A phenylalanine on one of the target's helices stands out at this site, with two methionines, a phenylalanine and a glutamine from the starting binder gathered around it. The target is a putative bacterial acetyltransferase, and the binder is a 77-residue helical miniprotein. Every structure and effect described here is computed, and none has been confirmed by experiment.

Target sequence: MLWSKKHAQQGWFEVDVRKEDVTAPDVIALLQDHLKSMTMHSPPESIHALNADRLRQPDVTFWSARENGILLGCGALKELNSRHGEIKSMKTSPHHVRKGAANRILRHMLEEARRRGYQRISLETGSMEAFLPARRLYEKAGFQYCDPFAHYKENPNSLFMTLNIS

Starting binder: NEAFAWIEIQMDSEEMLQIGISEAKGYAKENGIEYKDDKELIKVAEELLEELEKSSIKNPFLIQALQTAISILKERQ

In silico complex, binder last:
Amino acid sequence: MLWSKKHAQQGWFEVDVRKEDVTAPDVIALLQDHLKSMTMHSPPESIHALNADRLRQPDVTFWSARENGILLGCGALKELNSRHGEIKSMKTSPHHVRKGAANRILRHMLEEARRRGYQRISLETGSMEAFLPARRLYEKAGFQYCDPFAHYKENPNSLFMTLNIS
Amino acid sequence: NEAFAWIEIQMDSEEMLQIGISEAKGYAKENGIEYKDDKELIKVAEELLEELEKSSIKNPFLIQALQTAISILKERQ
Repeated sequence: MLWSKKHAQQGWFEVDVRKEDVTAPDVIALLQDHLKSMTMHSPPESIHALNADRLRQPDVTFWSARENGILLGCGALKELNSRHGEIKSMKTSPHHVRKGAANRILRHMLEEARRRGYQRISLETGSMEAFLPARRLYEKAGFQYCDPFAHYKENPNSLFMTLNIS
Repeated sequence: NEAFAWIEIQMDSEEMLQIGISEAKGYAKENGIEYKDDKELIKVAEELLEELEKSSIKNPFLIQALQTAISILKERQ
């Protein structure tokens, strides 16, 4: 029962990743604050409602990452087919970046993809410099750039990445 | 180190399309601009995009959303 430096170094108060209902009040606040920062002419609640409906579809699983009840980030996994998943809606709080929420969510989704029998996980991200931290996250996890997948088409604003899993 | 919006790790083109359409429609309403179809809405979005690109206050994510929405809507024409 002795606490050791190894337990402290591994984050004893670790980030908790759980399936989440998109309608949880702090998830709603996260999505609304995000949309408010990106919009100038839209009511935040109507954009939020549209995005929440997409994340509540039967082929989408949504997770939150929390520490002591505080929401640190979220992410979703959409089933494209029985062998192929798509990562969507990955977001993290800038106030909690040192806690590795994005990596914890990504690791959790990769574990779930393997449990589901997926052979591949793919994603779309942005090509502009603002998305560079996201591209670095996926590159470090072993994702490689690829051609558009599923229904996607080439678009100068988009890059596509994929990871083969076994 | 001011509070900023959440770090966007992934903003897919479906979400950006929804945001771009909503912003163009809101902009049109605020300015009394009528549009009958997506072809006219594209012109509204292009007007808003031009205004944002000239602004001293930059909003790169909204610019990306409008560019993405314009591209997708044009492809559908």

That phenylalanine is target F131. The loop after the binder's first helix runs along target strand and loop residues 87–94 and E124, while its second helix reaches the target's M38–S42 loop. Each variant is built on the best design so far, which I call the template.

The first variant combines M16L in binder helix 2 with F61Y in helix 4. Both original residues rest on target F131, and F61 also meets target M38 and A130. Computed binding is about unchanged, so the template stays. L16 only grazes target M38, while Y61 keeps target M38 and F131. The packing here seems to have some latitude, though the swaps could also offset each other.

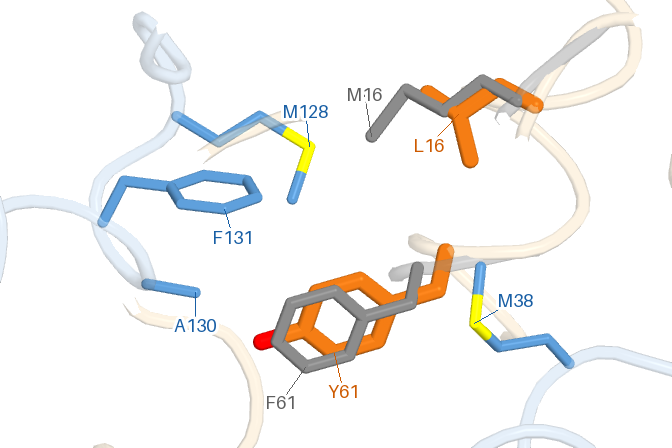
F61Y and M16L near target M38, M128, A130 and F131, with old side chains gray, new ones orange and target residues blue. Dashes in these pictures mark polar contacts in a single prediction; the text counts only contacts that most of the models share.

Next come M11L in the binder loop and L62Q in helix 4. M11 lies against target M38 and F131, and L62 against target M40. The predicted effect is neutral, and neither swap is kept. L11 pairs its backbone with target E124 and reaches T125, G126 and S158, while Q62 touches both target methionines. Binder Q10 loses two hydrogen bonds, which may cancel those gains.

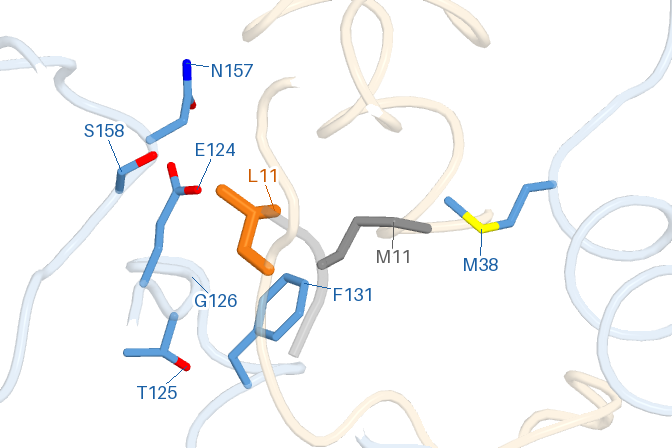
M11L among target M38, E124, T125, G126, F131 and S158.

W6F changes a helix 1 residue resting on target T92 and S93, and S13N changes a helix 2 residue hydrogen-bonded to target E124. Together they send computed binding down and are dropped. F6 finds no stable partner, and N13 merely brushes target E124 and Y152. The smaller ring may lack reach, and asparagine may not reproduce serine's bonding geometry, but either could be responsible.

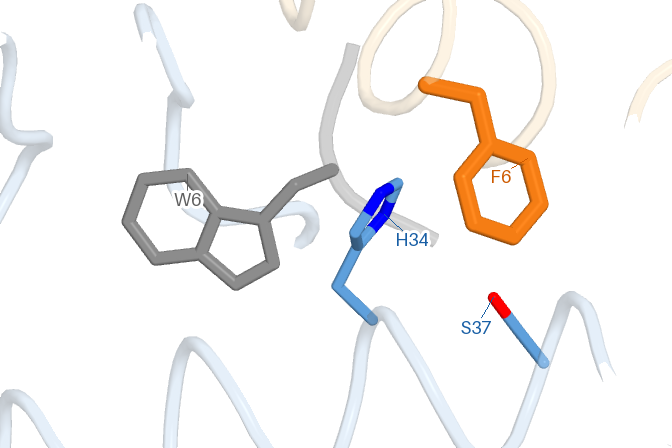
W6F near target H34 and S37, with the old binder laid onto the new pose.

E8N in the loop comes with G26T in helix 2. Both original residues are peripheral, with E8 skimming target M90, K91 and A134, and G26 skimming target H41. Computed binding holds level, leaving the template as it is. N8 remains peripheral, while T26 settles against target H41. Binder Y27 loses its contact with that histidine, so this may amount to a trade.

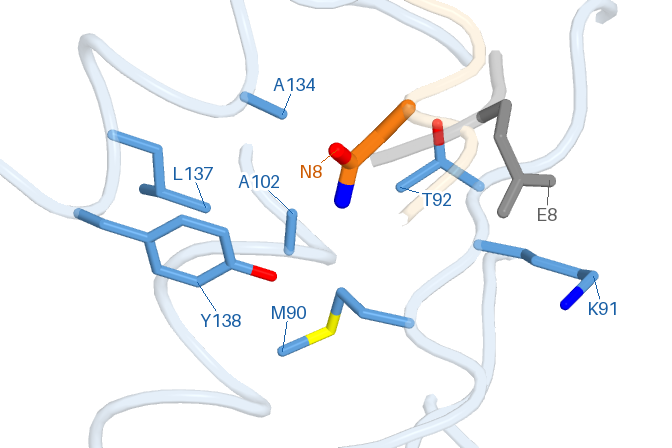
E8N beside target M90, K91, T92 and A134.

I7M and I9F both alter the binder loop, where I7 touches target P94 and I9 hardly reaches target M90 and A134. The predicted effect is positive, and this becomes the template. M7 adds target P133 and a backbone hydrogen bond to T92. F9 sits among target M90, T92, A102, A134, L137 and Y138, and pairs its backbone with M90. Filling this largely hydrophobic pocket is a plausible benefit, although the gain belongs to the pair.

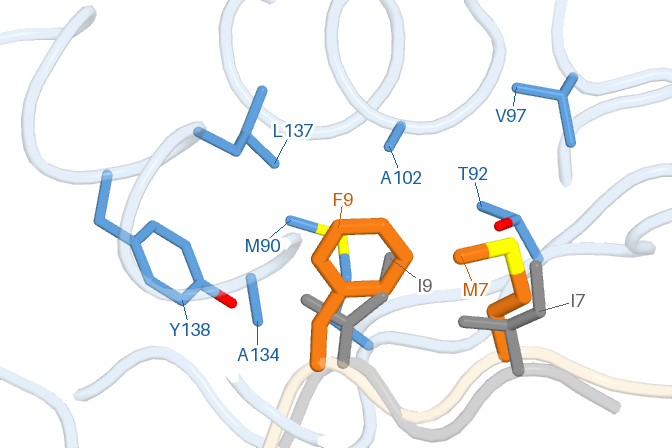
I9F and I7M with target M90, T92, A102, A134, L137 and Y138.

The next pair is D12K and E23W. Loop residue D12 forms a salt bridge with target R54 and lies near the like charge of E124. In helix 2, E23 hydrogen-bonds to the backbone of target M40, H41 and S42. Computed binding goes down sharply, and both swaps are discarded. The binder cannot be placed reliably, so there are no new contacts to interpret. Lysine might repel target R54, or tryptophan might crowd the target loop.

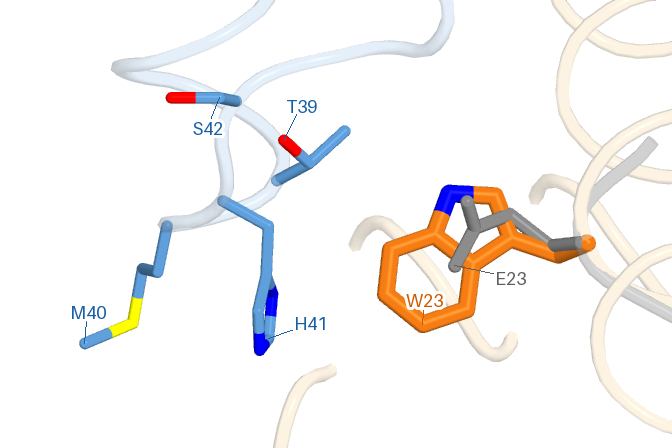
E23W at target T39, M40, H41 and S42.

A3E changes a helix 1 position with no lasting target contact. Its companion, S22A in helix 2, replaces a serine that hydrogen-bonds to target S42 and touches I47. Computed binding goes up, and both join the template. E3 makes no stable contact either, while A22 keeps only target I47. The edited sites do not explain the gain. It may come from a rearranged binder loop, where E8 now pairs its backbone with target T92 and M7 reaches target H34.

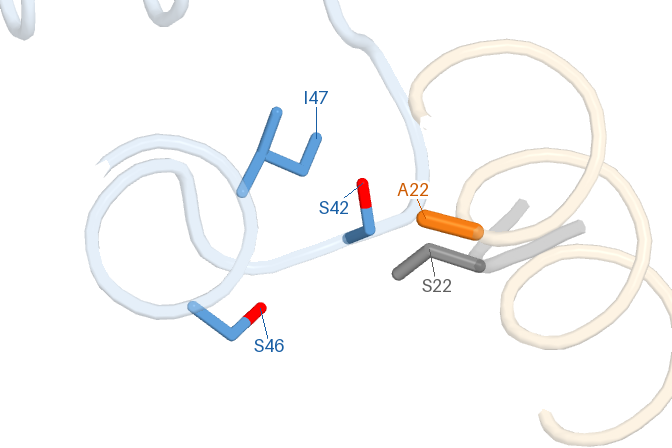
S22A next to target S42, S46 and I47.

E8Y is tried with Q64E. Loop residue E8 now lies against target A102, P133 and A134, and Q64 in helix 4 against target M128 and N157. The predicted effect is negative, so the template stands. Both replacements preserve that packing, but position 8 loses one hydrogen bond to target T92, and binder M16 leaves target F131. The added bulk or the relocated charge may disturb the surrounding fit.

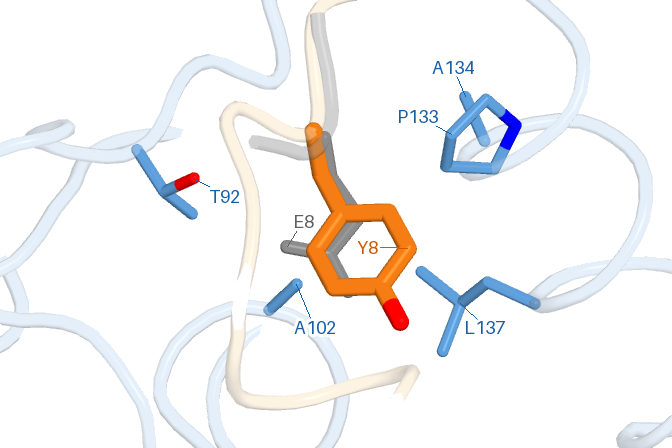
E8Y among target T92, A102, P133, A134 and L137.

Another variant joins E2W in helix 1 to N59I in the loop before helix 4. E2 has no regular target partner, and N59 only grazes target M38 and M40. The predicted effect is strongly negative, and neither is retained. W2 stays off the target, while I59 nestles against both methionines. These contacts do not account for the loss, though replacing two polar residues with hydrophobic ones could affect the binder's own structure.

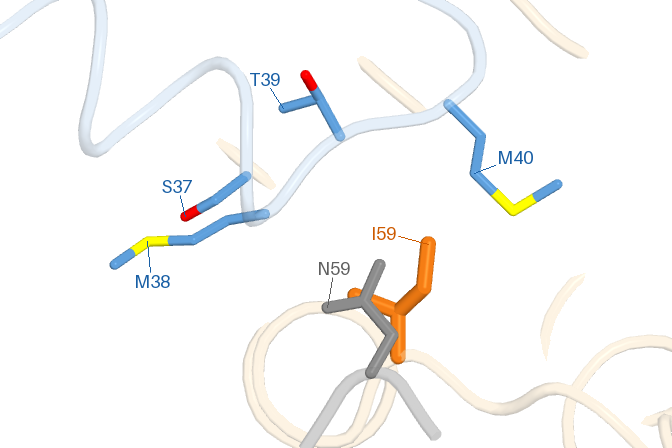
N59I alongside target S37, M38, T39 and M40.

E15T and E23N both remove a charge from helix 2. E15 forms a salt bridge with target K91, and E23 bonds to the target's M40–S42 backbone. Computed binding goes down, and the template is unchanged. T15 hydrogen-bonds to target N51 and R54, while N23 still makes several bonds to the target loop. The lost salt bridge is one possible cause, but it is not tested alone.

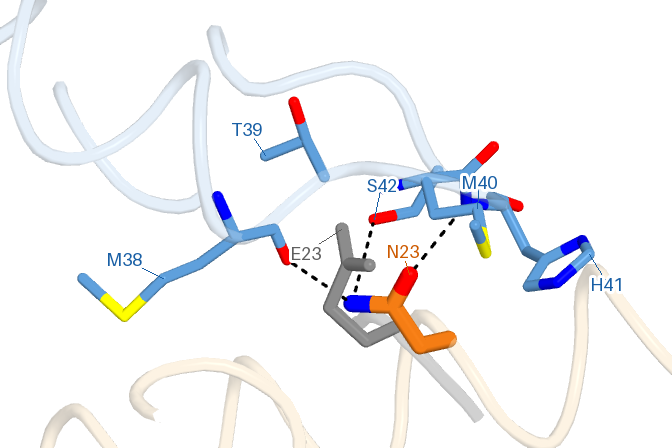
E23N against the target loop from M38 to S42.

Q10N shortens one side chain in the binder loop by a carbon. Q10 hydrogen-bonds to the backbone of target I87, M90 and E124 and to Y138, while fitting against target I87, K88, M90 and T125. With this single swap the predicted effect is negative, so glutamine stays. N10 still bonds to the target backbone but loses the packing and the Y138 bond. Glutamine's length probably lets it do all these jobs at once.

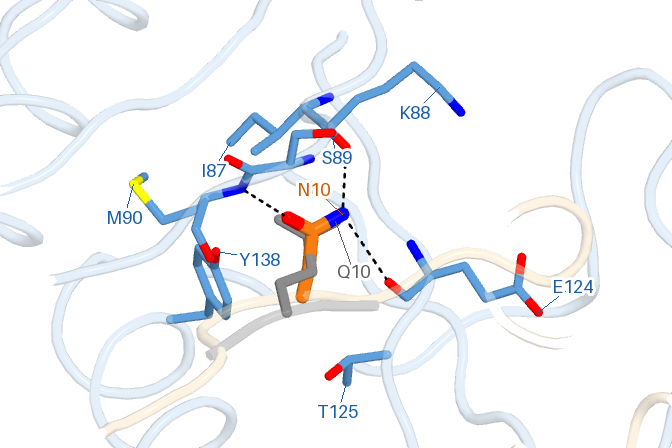
Q10N among target I87, K88, S89, M90, E124, T125 and Y138.

F9S is paired with I19L. In this template, F9 has moved from its earlier pocket to target H34, M38, K91 and F131, and I19 in helix 2 touches target L35 and I47. Computed binding hardly moves, and the swaps are not adopted. S9 hydrogen-bonds to the backbone of target T92, and L19 turns to target M38. The ring seems replaceable here, perhaps because these new contacts compensate.

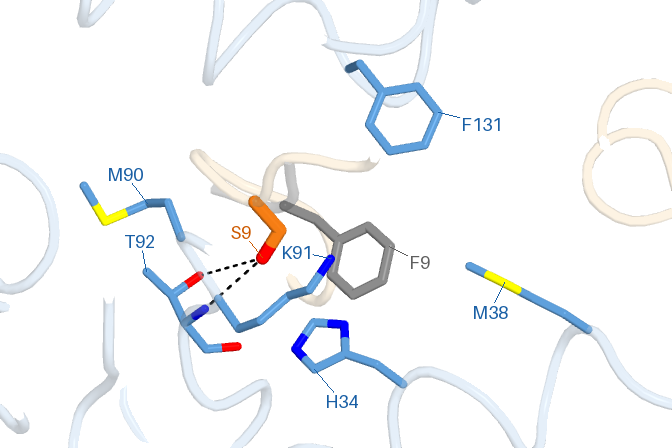
F9S near target H34, M38, K91, T92 and F131.

E23T on its own replaces the helix 2 glutamate that lies along target T39–H41 and hydrogen-bonds to M40, H41 and S42. The predicted effect is positive, making this the template. T23 simply rests on target M40, with none of those bonds. Elsewhere, binder E3, W6 and E8 gain contacts with target P94, V97 and T92, respectively. A small neutral residue may let the whole binder sit better, or avoid the cost of stripping water from a carboxylate.

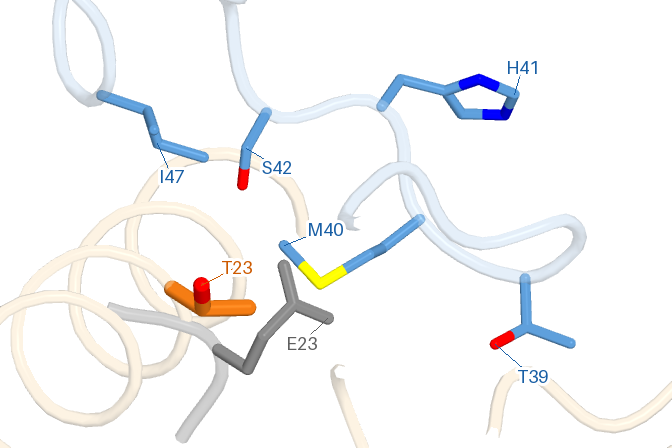
E23T beside target T39, M40, H41, S42 and I47.

F4D in helix 1 and F9E in the loop each exchange a ring for an acid. F4 just brushes target H34, while F9 leans on target H34, K91 and F131. Computed binding goes down steeply, and both rings stay. D4 has no stable contact, and E9 hydrogen-bonds to target H34 while remaining against F131. Binder E3 and W6 lose contacts with the target's P94–R98 loop. Helix 1 may be unsettled, and a charge beside target F131 may cost more than neutral serine does.

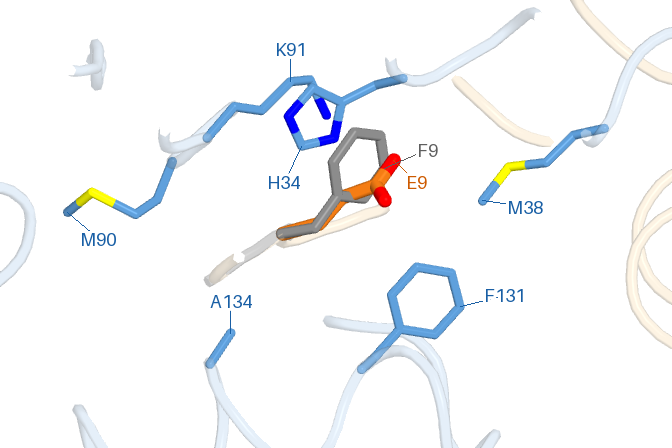
F9E with target H34, M38, K91 and F131.

M7I and M11F replace two methionines in the binder loop. M7 touches target H34, T92 and P94, while M11 touches target F131 and bonds through its backbone to T125. The predicted effect is negative, and the template is kept. I7 holds only target P94, F11 keeps target F131 but loses the hydrogen bond, and the binder shifts position. Flexible side chains may fit this stretch better than branched or rigid ones.

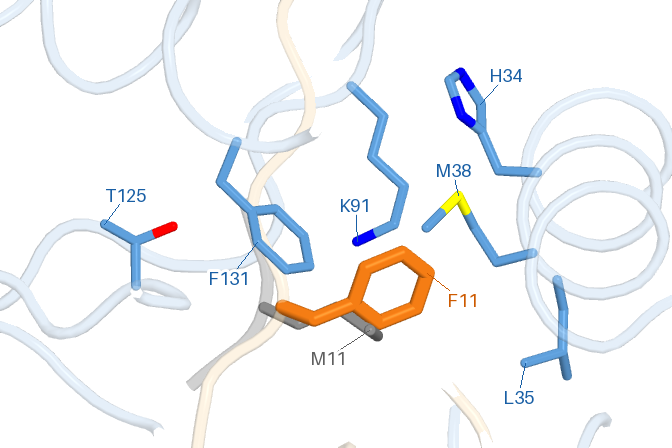
M11F among target H34, L35, M38, K91, T125 and F131.

L48Y changes a helix 3 leucine that rests on target M40. Computed binding goes down, so leucine remains. Y48 loses that contact and only skims target H41, while binder E3 and E8 lose packing farther away. The larger, more polar ring probably fits poorly beside the methionine and alters how the binder sits.

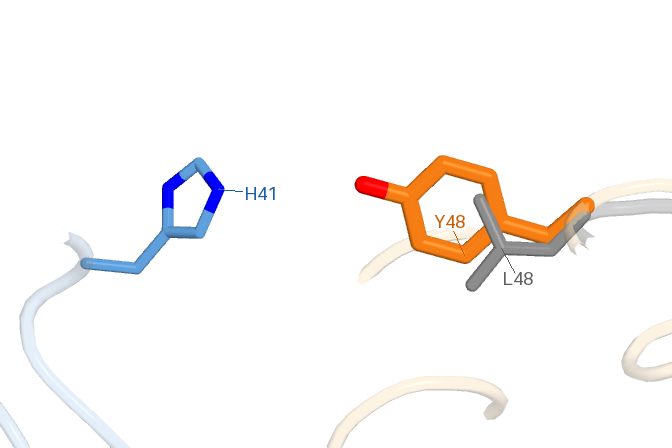
L48Y near target H41, with the old binder laid onto the new pose.

The best design overall is the E23T template, which carries A3E, I7M, I9F, S22A and E23T. Its predicted binding is far better than that of the starting binder, and its interface is modelled with confidence.

Final binder: NEEFAWMEFQMDSEEMLQIGIATAKGYAKENGIEYKDDKELIKVAEELLEELEKSSIKNPFLIQALQTAISILKERQ

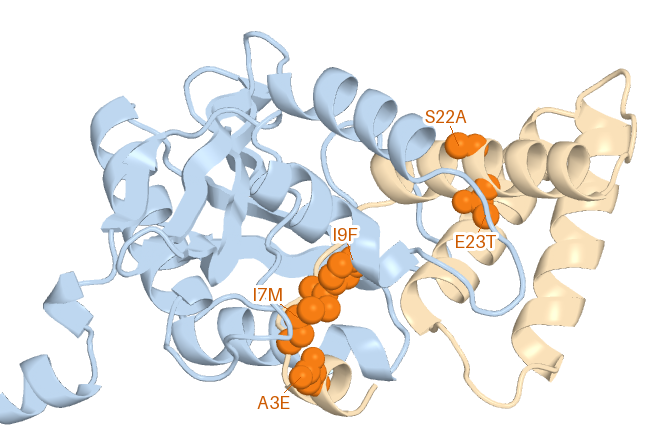
The whole final complex, with the target pale blue, the binder pale orange and side chains that differ from the start as orange spheres.

For this target, the predictions favor a binder loop at positions 7–11 that combines side-chain packing with backbone hydrogen bonds to target M90, T92 and T125. The clearest preference in that loop is glutamine over asparagine at position 10. Methionines at 7 and 11, W6, E8, S13 near target E124 and E15 near target R54 and K91 also look worth keeping, though their evidence comes from paired swaps. Binder F9, M11, M16, F61 and Q64 give target F131 a mostly hydrophobic surround that tolerates some variation. Against target M40, single swaps favor threonine over glutamate at 23 and leucine over tyrosine at 48.

The combinations the predictions most disfavor are acids at 4 and 9, lysine at 12 with tryptophan at 23, and tryptophan at 2 with isoleucine at 59. They do not require every hydrogen bond to be preserved: facing the target's M40–S42 loop, they favor small, uncharged side chains at binder positions 22 and 23.